The binder covers a largely helical surface of the phosphocarrier protein HPr, where exposed leucines form a nonpolar patch bordered by small polar side chains and positive charges.

Target sequence: MASKTITMTNPTGLHTRPGGVFVAKAKEFESKVEVENEGKKVNGKSLLKLLSIGIKNGSEVTVHAEGPDADQAVEVLGELLATIRD

Starting binder: SREFGRRLKRLFLRIMEYVRENLEEPDPFVDIVLEDVREFSDEEFLRYRDVAARILREVGATREFKSEEDRERFRRLADEFMRLKREYDRLNQ

A model of the two together, with the target as the first chain:
């Protein structure tokens, strides 16, 4: 079980385009991936669920992973969220 | 209700399948949405109906269809989804 917390800096937050980019990358990992914002934790490989948790500019977002590639998943996906732009 | 979930989910999937076939250029985002929603139960989809509506609005606003006729048909289907969603919202406020 691994986790990493980042601050979302995309001025528009996590909307459909960057959300799709995140989900596509998350699906490359074998591990189970969850994304948490404001106490709401959802499947990070589900785009509709990911869009539902209200990730905005300034949000403190945690990526959770469990599985054989969990450490790499949280590092790669966390960095992606922290640096993603429209 | 379960009936609204079934109708909303089926309509959304039909619309997104139409989008996949009728955009001027293929868009991987559409396949991600389809794969995602196919895993939802009817009841689960209802909880995300506002996100689904947002997706339809963004597709209409940002994507190029093969023809204006295709865009217009998309618009009619999306409007049907919005009407059904509003009906559900009204009954479950």
């Amino acid at each position: 079980m691994a986790s990493k917390t980042i601050t979302m800096t995309n001025p528009t937050g996590l909307h459909t385009r960057p959300g799709g980019v995140f989900v596509a990358k998350a699906k490359e990992f074998e591990s189970k991936v969850e994304v948490e914002n404001e106490g709401k934790k959802v499947n990070g490989k589900s785009l509709l669920k990911l869009l539902s948790i209200g990730i905005k500019n300034g949000s403190e977002v945690t990526v959770h992973a469990e599985g054989p590639d969990a450490d790499q998943a949280v590092e790669v996906l966390g960095e992606l969220l922290a640096t993603i732009r429209d | 209700s379960r009936e609204f979930g079934r109708r909303l989910k089926r309509l959304f999937l039909r619309i997104m399948e139409y989008v996949r076939e009728n955009l001027e250029e293929p868009d991987p985002f559409v396949d991600i949405v389809l794969e995602d929603v196919r895993e939802f139960s009817d009841e689960e989809f209802l909880r995300y109906r506002d996100v689904a509506a947002r997706i339809l609005r963004e597709v209409g606003a940002t994507r190029e269809f093969k023809s204006e006729e295709d865009r217009e048909r998309f618009r009619r289907l999306a409007d049907e989804f919005m009407r059904l969603k509003r009906e559900y919202d009204r009954l479950n406020q």

All structures and binding outcomes here are computer predictions, not measurements. Target residues are introduced with "HPr", and all others belong to the binder.

Initially, Phe29, Ile32 and Val37 on binder helix 2 and Tyr48, Val51 and Ile55 on helix 3 cover HPr Leu47, Leu48 and Leu51. Asp36 and Glu58 supply hydrogen bonds, while Glu35 and Glu44 pair with target lysines.

In round 1, the predicted effect of Glu35Arg/Asp36Tyr on binding is strongly unfavorable. Glu35 forms a salt bridge with HPr Lys27, and Asp36 hydrogen-bonds to HPr Ser46 and the backbone of HPr Leu47 and Leu48. The variant cannot be placed reliably, but charge reversal and a bulky ring could each disrupt these pairings.

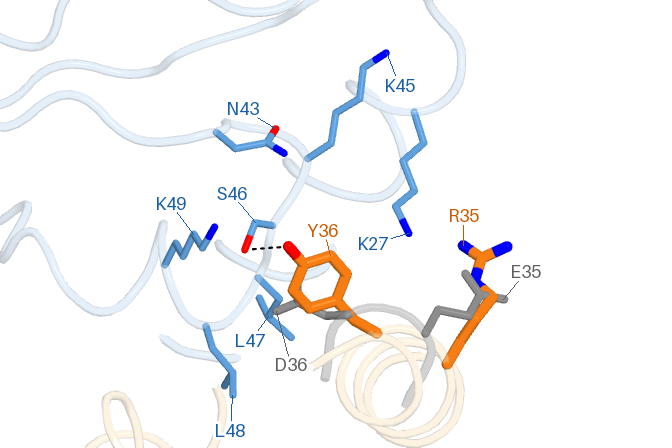
Glu35Arg/Asp36Tyr near HPr Lys27, Ser46, Leu47 and Leu48, with old side chains gray, new ones orange and target residues blue. Each close-up shows one of several predicted models, with close polar atoms joined by dashes; some don't hold up in repeat predictions, and the text doesn't count them.

It would seem that Tyr48Arg/Arg54Trp leaves predicted affinity lower. Arg48 loses the tyrosine's contact with HPr Ser52 and brings a possibly repulsive charge beside HPr Lys49. Trp54 adds packing against HPr His15, Thr16 and Leu51, but Glu58 loses its hydrogen bond to that threonine.

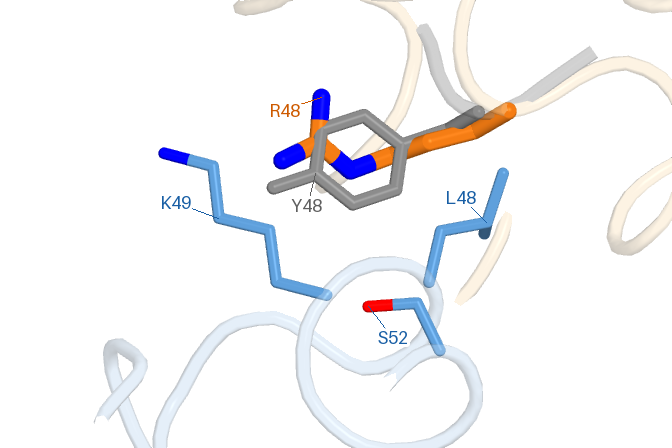
Tyr48Arg beside HPr Leu48, Lys49 and Ser52.

Once Phe40Trp/Tyr48Ala is in the sequence, computed affinity is much lower. Trp40, in a loop, reaches HPr Leu48 as well as Lys49, whereas Ala48 gives up nearly all the tyrosine's packing. The costs of added and removed bulk cannot be separated here.

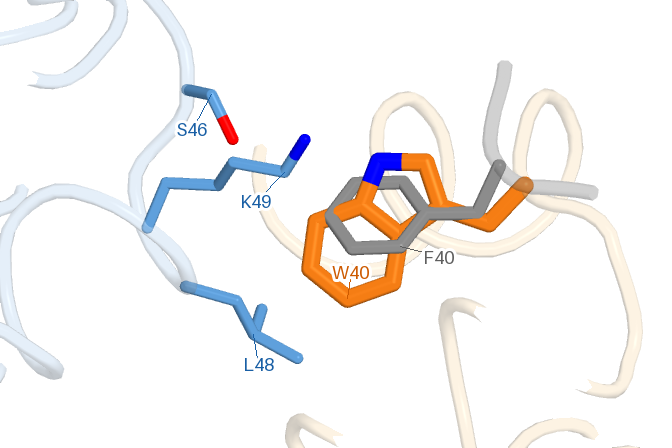
Phe40Trp beside HPr Ser46, Leu48 and Lys49.

Swapping in Tyr48Trp/Glu58Leu is expected to give a far weaker binder. No dependable arrangement of the complex emerges. Leucine cannot reproduce the hydrogen bond from Glu58 to HPr Thr16, and tryptophan may fit poorly where tyrosine lies.

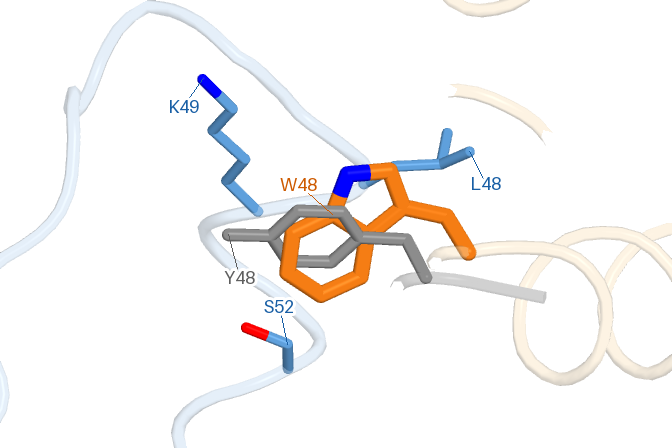
Tyr48Trp with HPr Leu48, Lys49 and Ser52.

The binding prediction for Glu44Val/Val51Arg is a large loss. Val44 gives up the salt bridge to HPr Lys49, and Arg51 only grazes HPr Leu48, Leu51 and Ser52, against which valine sits closely. A long, charged side chain probably suits this mostly nonpolar spot badly.

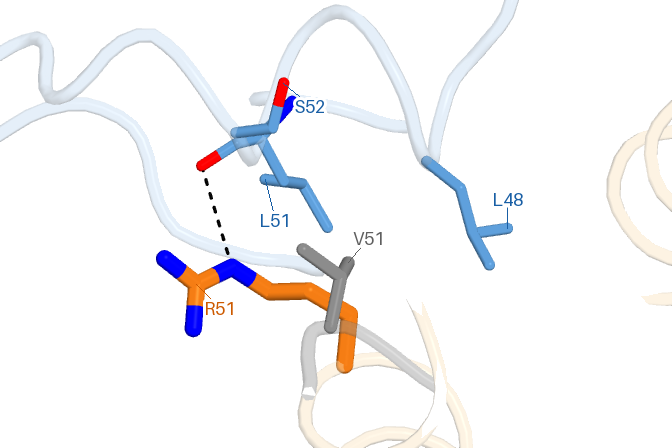
Val51Arg facing HPr Leu48, Leu51 and Ser52.

For Tyr48Lys/Val51Leu, the modelled effect on binding is very unfavorable. Both positions still touch HPr Leu48, but both lose HPr Ser52. A positive charge next to HPr Lys49 and leucine's different shape may each contribute.

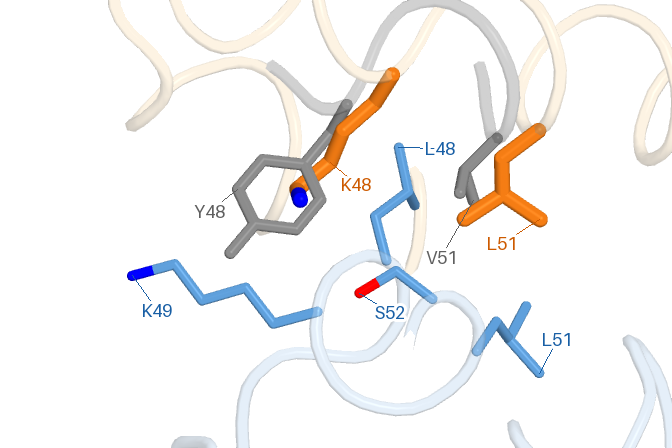
Tyr48Lys/Val51Leu against HPr Leu48, Lys49, Leu51 and Ser52.

Tyr48Ile/Arg54Phe appears to lower predicted affinity. Of the tyrosine's partners, Ile48 keeps only HPr Leu48. Phe54 meets HPr Thr16 while Glu58 loses its hydrogen bond there, as with Trp54, suggesting that a ring at 54 competes with the glutamate.

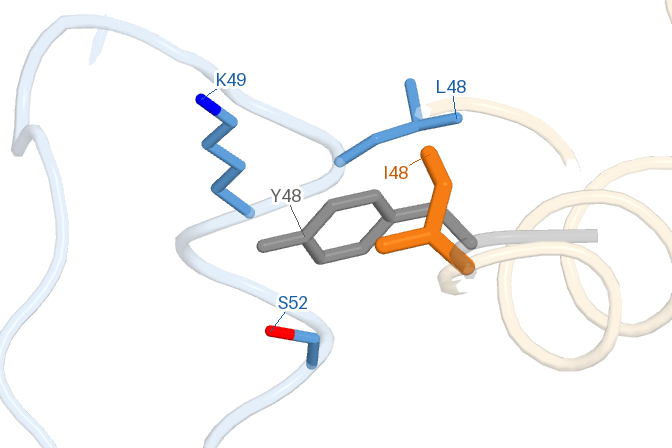
Tyr48Ile near HPr Leu48, Lys49 and Ser52.

With Ile32Leu/Asp36Tyr in place, expected affinity falls sharply. Ile32 lies against HPr Gly20, Val23, Ala24 and Leu47, but the variant's position is too uncertain to show what leucine does. Losing the Asp36 hydrogen bonds is again a plausible cause.

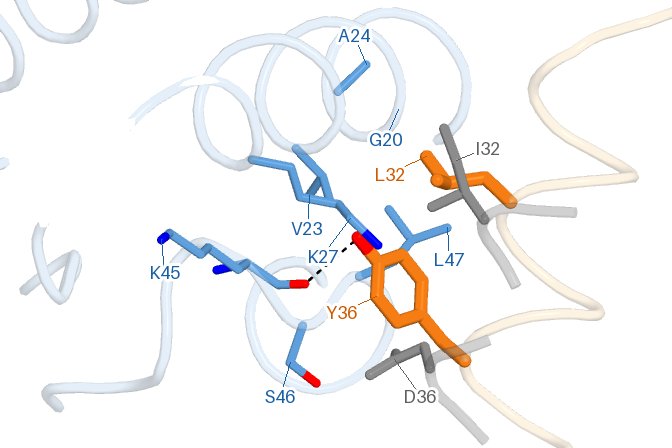
Ile32Leu/Asp36Tyr near HPr Gly20, Val23, Ala24, Ser46 and Leu47.

Introducing Val37Trp/Ile55Gln is predicted to weaken binding greatly. Both original residues touch HPr Leu48, and Ile55 also meets HPr Leu51. No trustworthy complex results, so crowding by tryptophan and a polar amide against the leucines are only possible explanations.

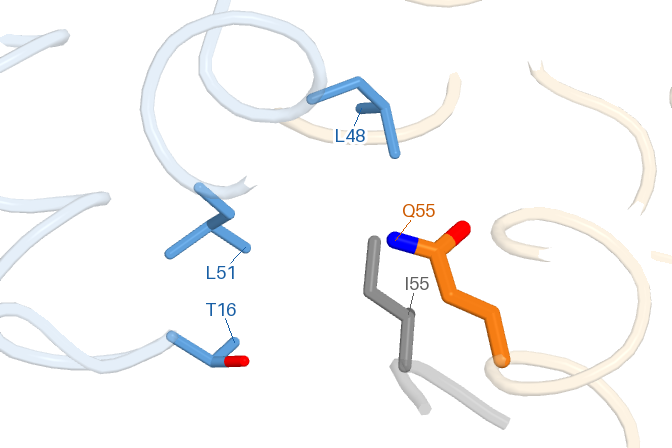
Ile55Gln with HPr Thr16, Leu48 and Leu51.

The computed result for Asp36Tyr/Tyr48Phe is a large loss of binding. The new contacts cannot be assigned reliably. Phe48 lacks only a hydroxyl, and every pairing with Tyr36 fares similarly, which suggests, without isolating it, a need for a small hydrogen-bond acceptor beside HPr Ser46.

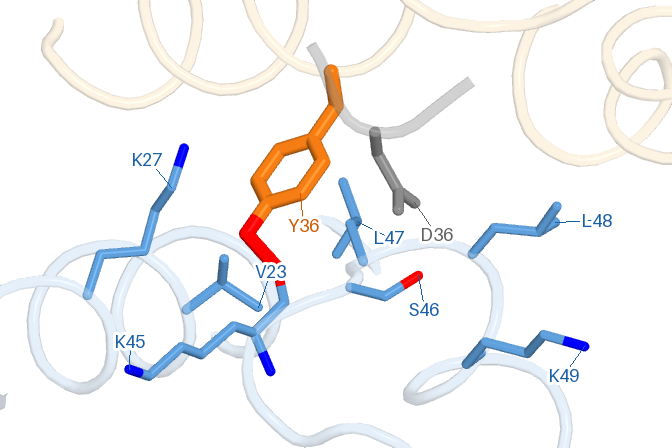
Asp36Tyr near HPr Ser46, Leu47 and Leu48.

In round 11, the predicted effect of Glu21Arg/Ile32Phe on binding is favorable. Phe32 retains the isoleucine's partners and extends to HPr Lys27, plausibly because a broad ring fills the space over the small HPr Gly20 and Ala24. Val33 and Phe40 gain contact with HPr Leu48 as Tyr48 loses it, and Arg63 gains a hydrogen bond to HPr Thr16. Position 21, on helix 1, makes no lasting target contact in either form, though an indirect contribution is possible. This variant replaces the starting binder as the best design so far.

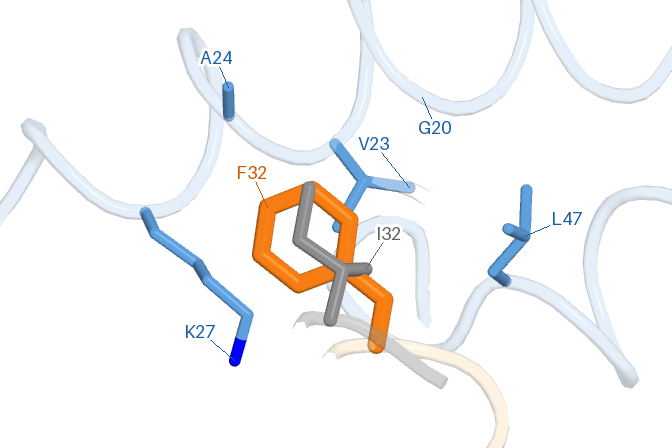
Ile32Phe over HPr Gly20, Val23, Ala24, Lys27 and Leu47.

It would seem that Phe32Leu/Tyr48Gln leaves modelled affinity below that of the best design so far. Leu32 keeps HPr Gly20 and Lys27 but loses HPr Val23, Ala24 and Leu47, and Gln48 only brushes the target. Thinner packing is the likely reason.

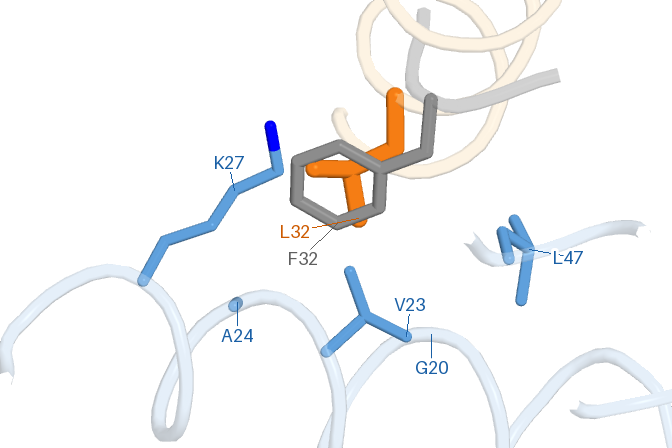
Phe32Leu over HPr Gly20, Val23, Ala24, Lys27 and Leu47.

Once Val33Ala/Arg63Tyr is present, predicted affinity is higher. Arg63, in a loop, holds a positive charge near HPr Arg17, whereas Tyr63 rests against that arginine. Relief of repulsion may outweigh the lost hydrogen bond to HPr Thr16. Ala33 largely withdraws from HPr Leu47 and Leu48, and Tyr48 regains the latter. Neither change is tested alone, and both are carried forward.

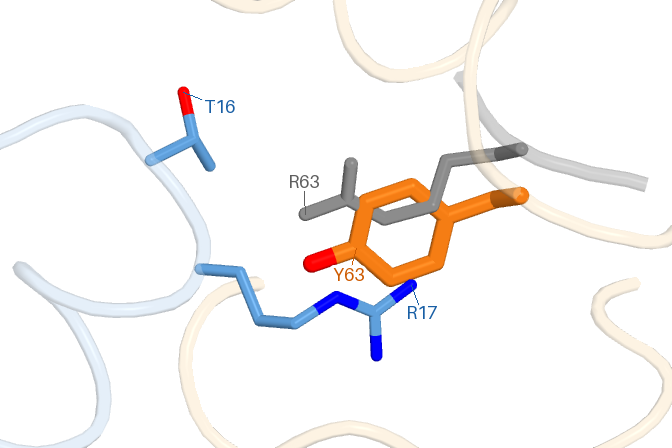
Arg63Tyr beside HPr Thr16 and Arg17.

Swapping in Phe4Ile/Glu72Arg is expected to leave an about equally good binder. These positions, on helices 1 and 4, have no persistent contact with HPr before or after, and the changes are not kept.

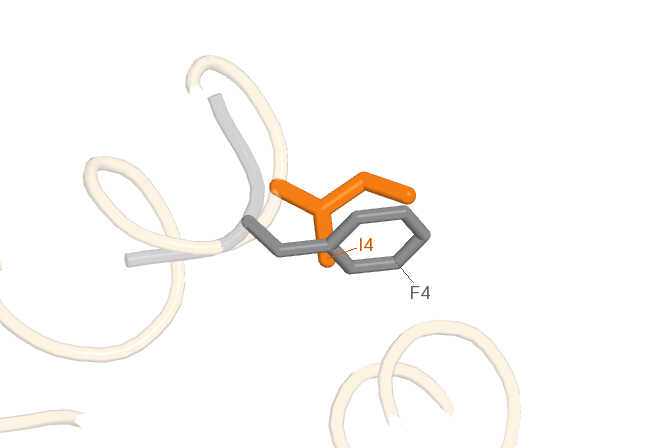
Phe4Ile, with no target residue near enough to draw.

The binding prediction for Phe29Ser/Tyr48Ala is essentially no change. Ser29 keeps HPr Thr16 but loses HPr Leu47, and Ala48 scarcely reaches the target. The contacts do not explain this tolerance, which cautions against blaming Ala48 alone in round 3. The pair is not adopted.

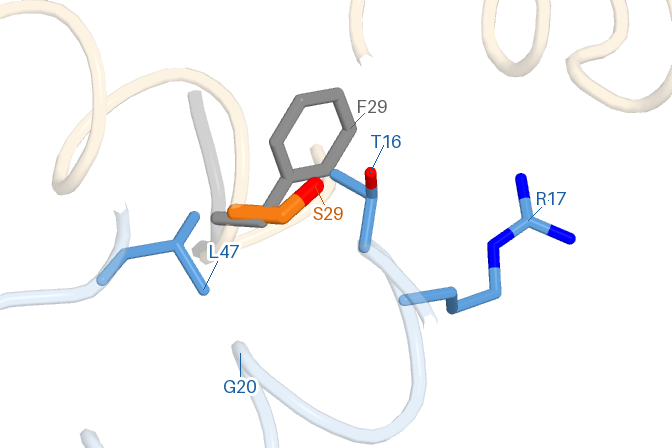
Phe29Ser near HPr Thr16, Arg17, Gly20 and Leu47.

For Asp27Glu/Tyr48Met, the computed effect on binding is roughly neutral. Glu27 preserves the loop's salt bridge to HPr Arg17, and methionine covers HPr Leu48, Lys49 and Ser52 as tyrosine does. Each seems an adequate substitute, but the best design so far stands.

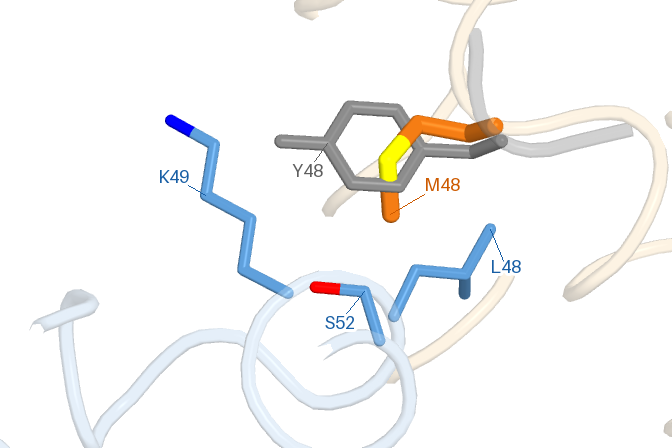
Tyr48Met against HPr Leu48, Lys49 and Ser52.

Phe29Val/Val51Leu appears to reduce predicted affinity. Val29 retains HPr Thr16 and Leu47, but the binder's Leu51 again loses HPr Ser52. Val37 also parts from HPr Leu48, and Glu58 from HPr His15, perhaps because the longer side chain at 51 shifts how the helices sit.

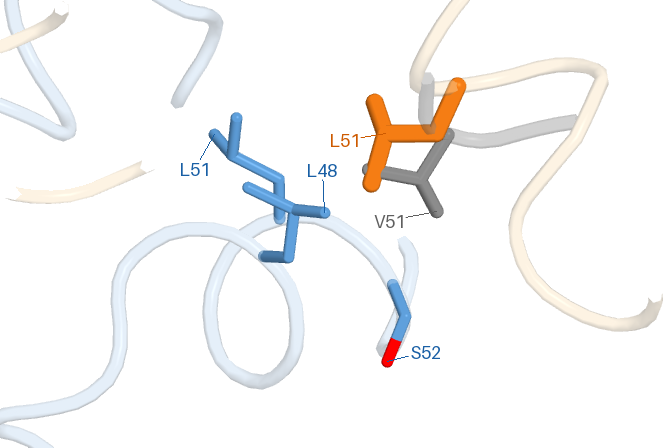
Val51Leu facing HPr Leu48, Leu51 and Ser52.

With Asp36Asn/Glu58Asp in the sequence, expected affinity is lower. Asn36 preserves the aspartate's hydrogen bonds without its charge. Asp58, presumably too short, loses those that glutamate makes to HPr His15 and Thr16, and Phe32 slips away from HPr Gly20 and Leu47. Either change could be responsible.

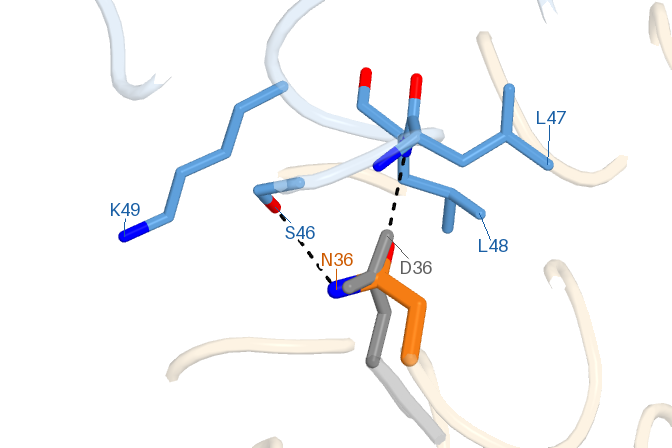
Asp36Asn beside HPr Ser46, Leu47, Leu48 and Lys49.

Introducing Phe32Gln/Asp36Thr is predicted to make a much weaker binder. Gln32 keeps most of the ring's partners and hydrogen-bonds to HPr Lys27, but lays a polar group on a nonpolar surface. Thr36 still bonds to the backbone of HPr Leu47 while losing the bonds to HPr Ser46 and Leu48. Both effects may be costly.

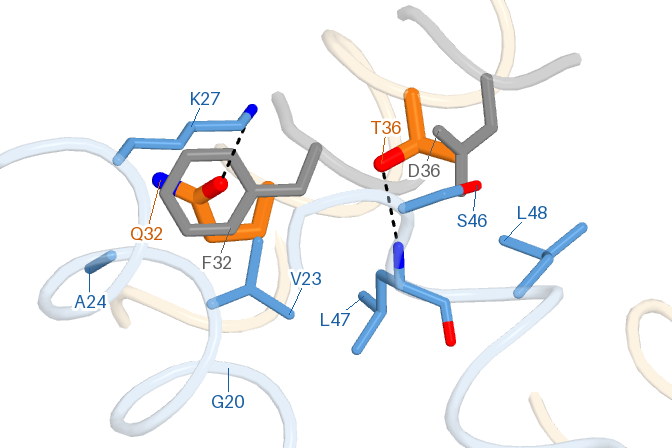
Phe32Gln/Asp36Thr near HPr Val23, Lys27, Ser46, Leu47 and Leu48.

The best design overall comes from round 13, carries Glu21Arg/Ile32Phe/Val33Ala/Arg63Tyr, and is predicted to bind far better than the start, with a confidently modelled interface.

Final binder: SREFGRRLKRLFLRIMEYVRRNLEEPDPFVDFALEDVREFSDEEFLRYRDVAARILREVGATYEFKSEEDRERFRRLADEFMRLKREYDRLNQ

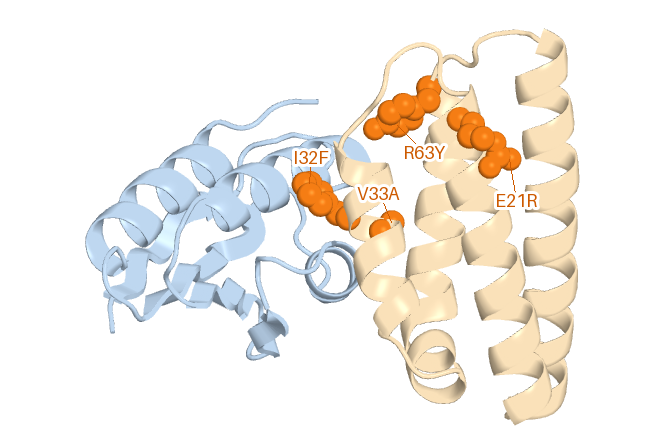
The final complex, with HPr pale blue, the binder pale orange and the side chains from Glu21Arg/Ile32Phe/Val33Ala/Arg63Tyr as orange spheres.

The predictions favor a closely fitted nonpolar center: an aromatic ring at 32 over HPr Gly20, Val23, Ala24 and Leu47, and compact branched residues at 37, 51 and 55 against the patch formed by HPr Leu48 and Leu51. They also favor Asp36 at HPr Ser46 and the adjoining backbone, and Glu58 reaching HPr His15 and Thr16. Around the rim, the preferred design sets acids at 27, 35 and 44 against HPr Arg17, Lys27 and Lys49, respectively, and a neutral ring at 63 beside HPr Arg17. Positions 29 and 48 tolerate some smaller residues in that design.

Because the changes come in pairs, the features to avoid are inferred: positive charge facing the target's basic residues, tyrosine or threonine at 36, anything longer than valine at 51, rings at 54, and polar replacements in the nonpolar center.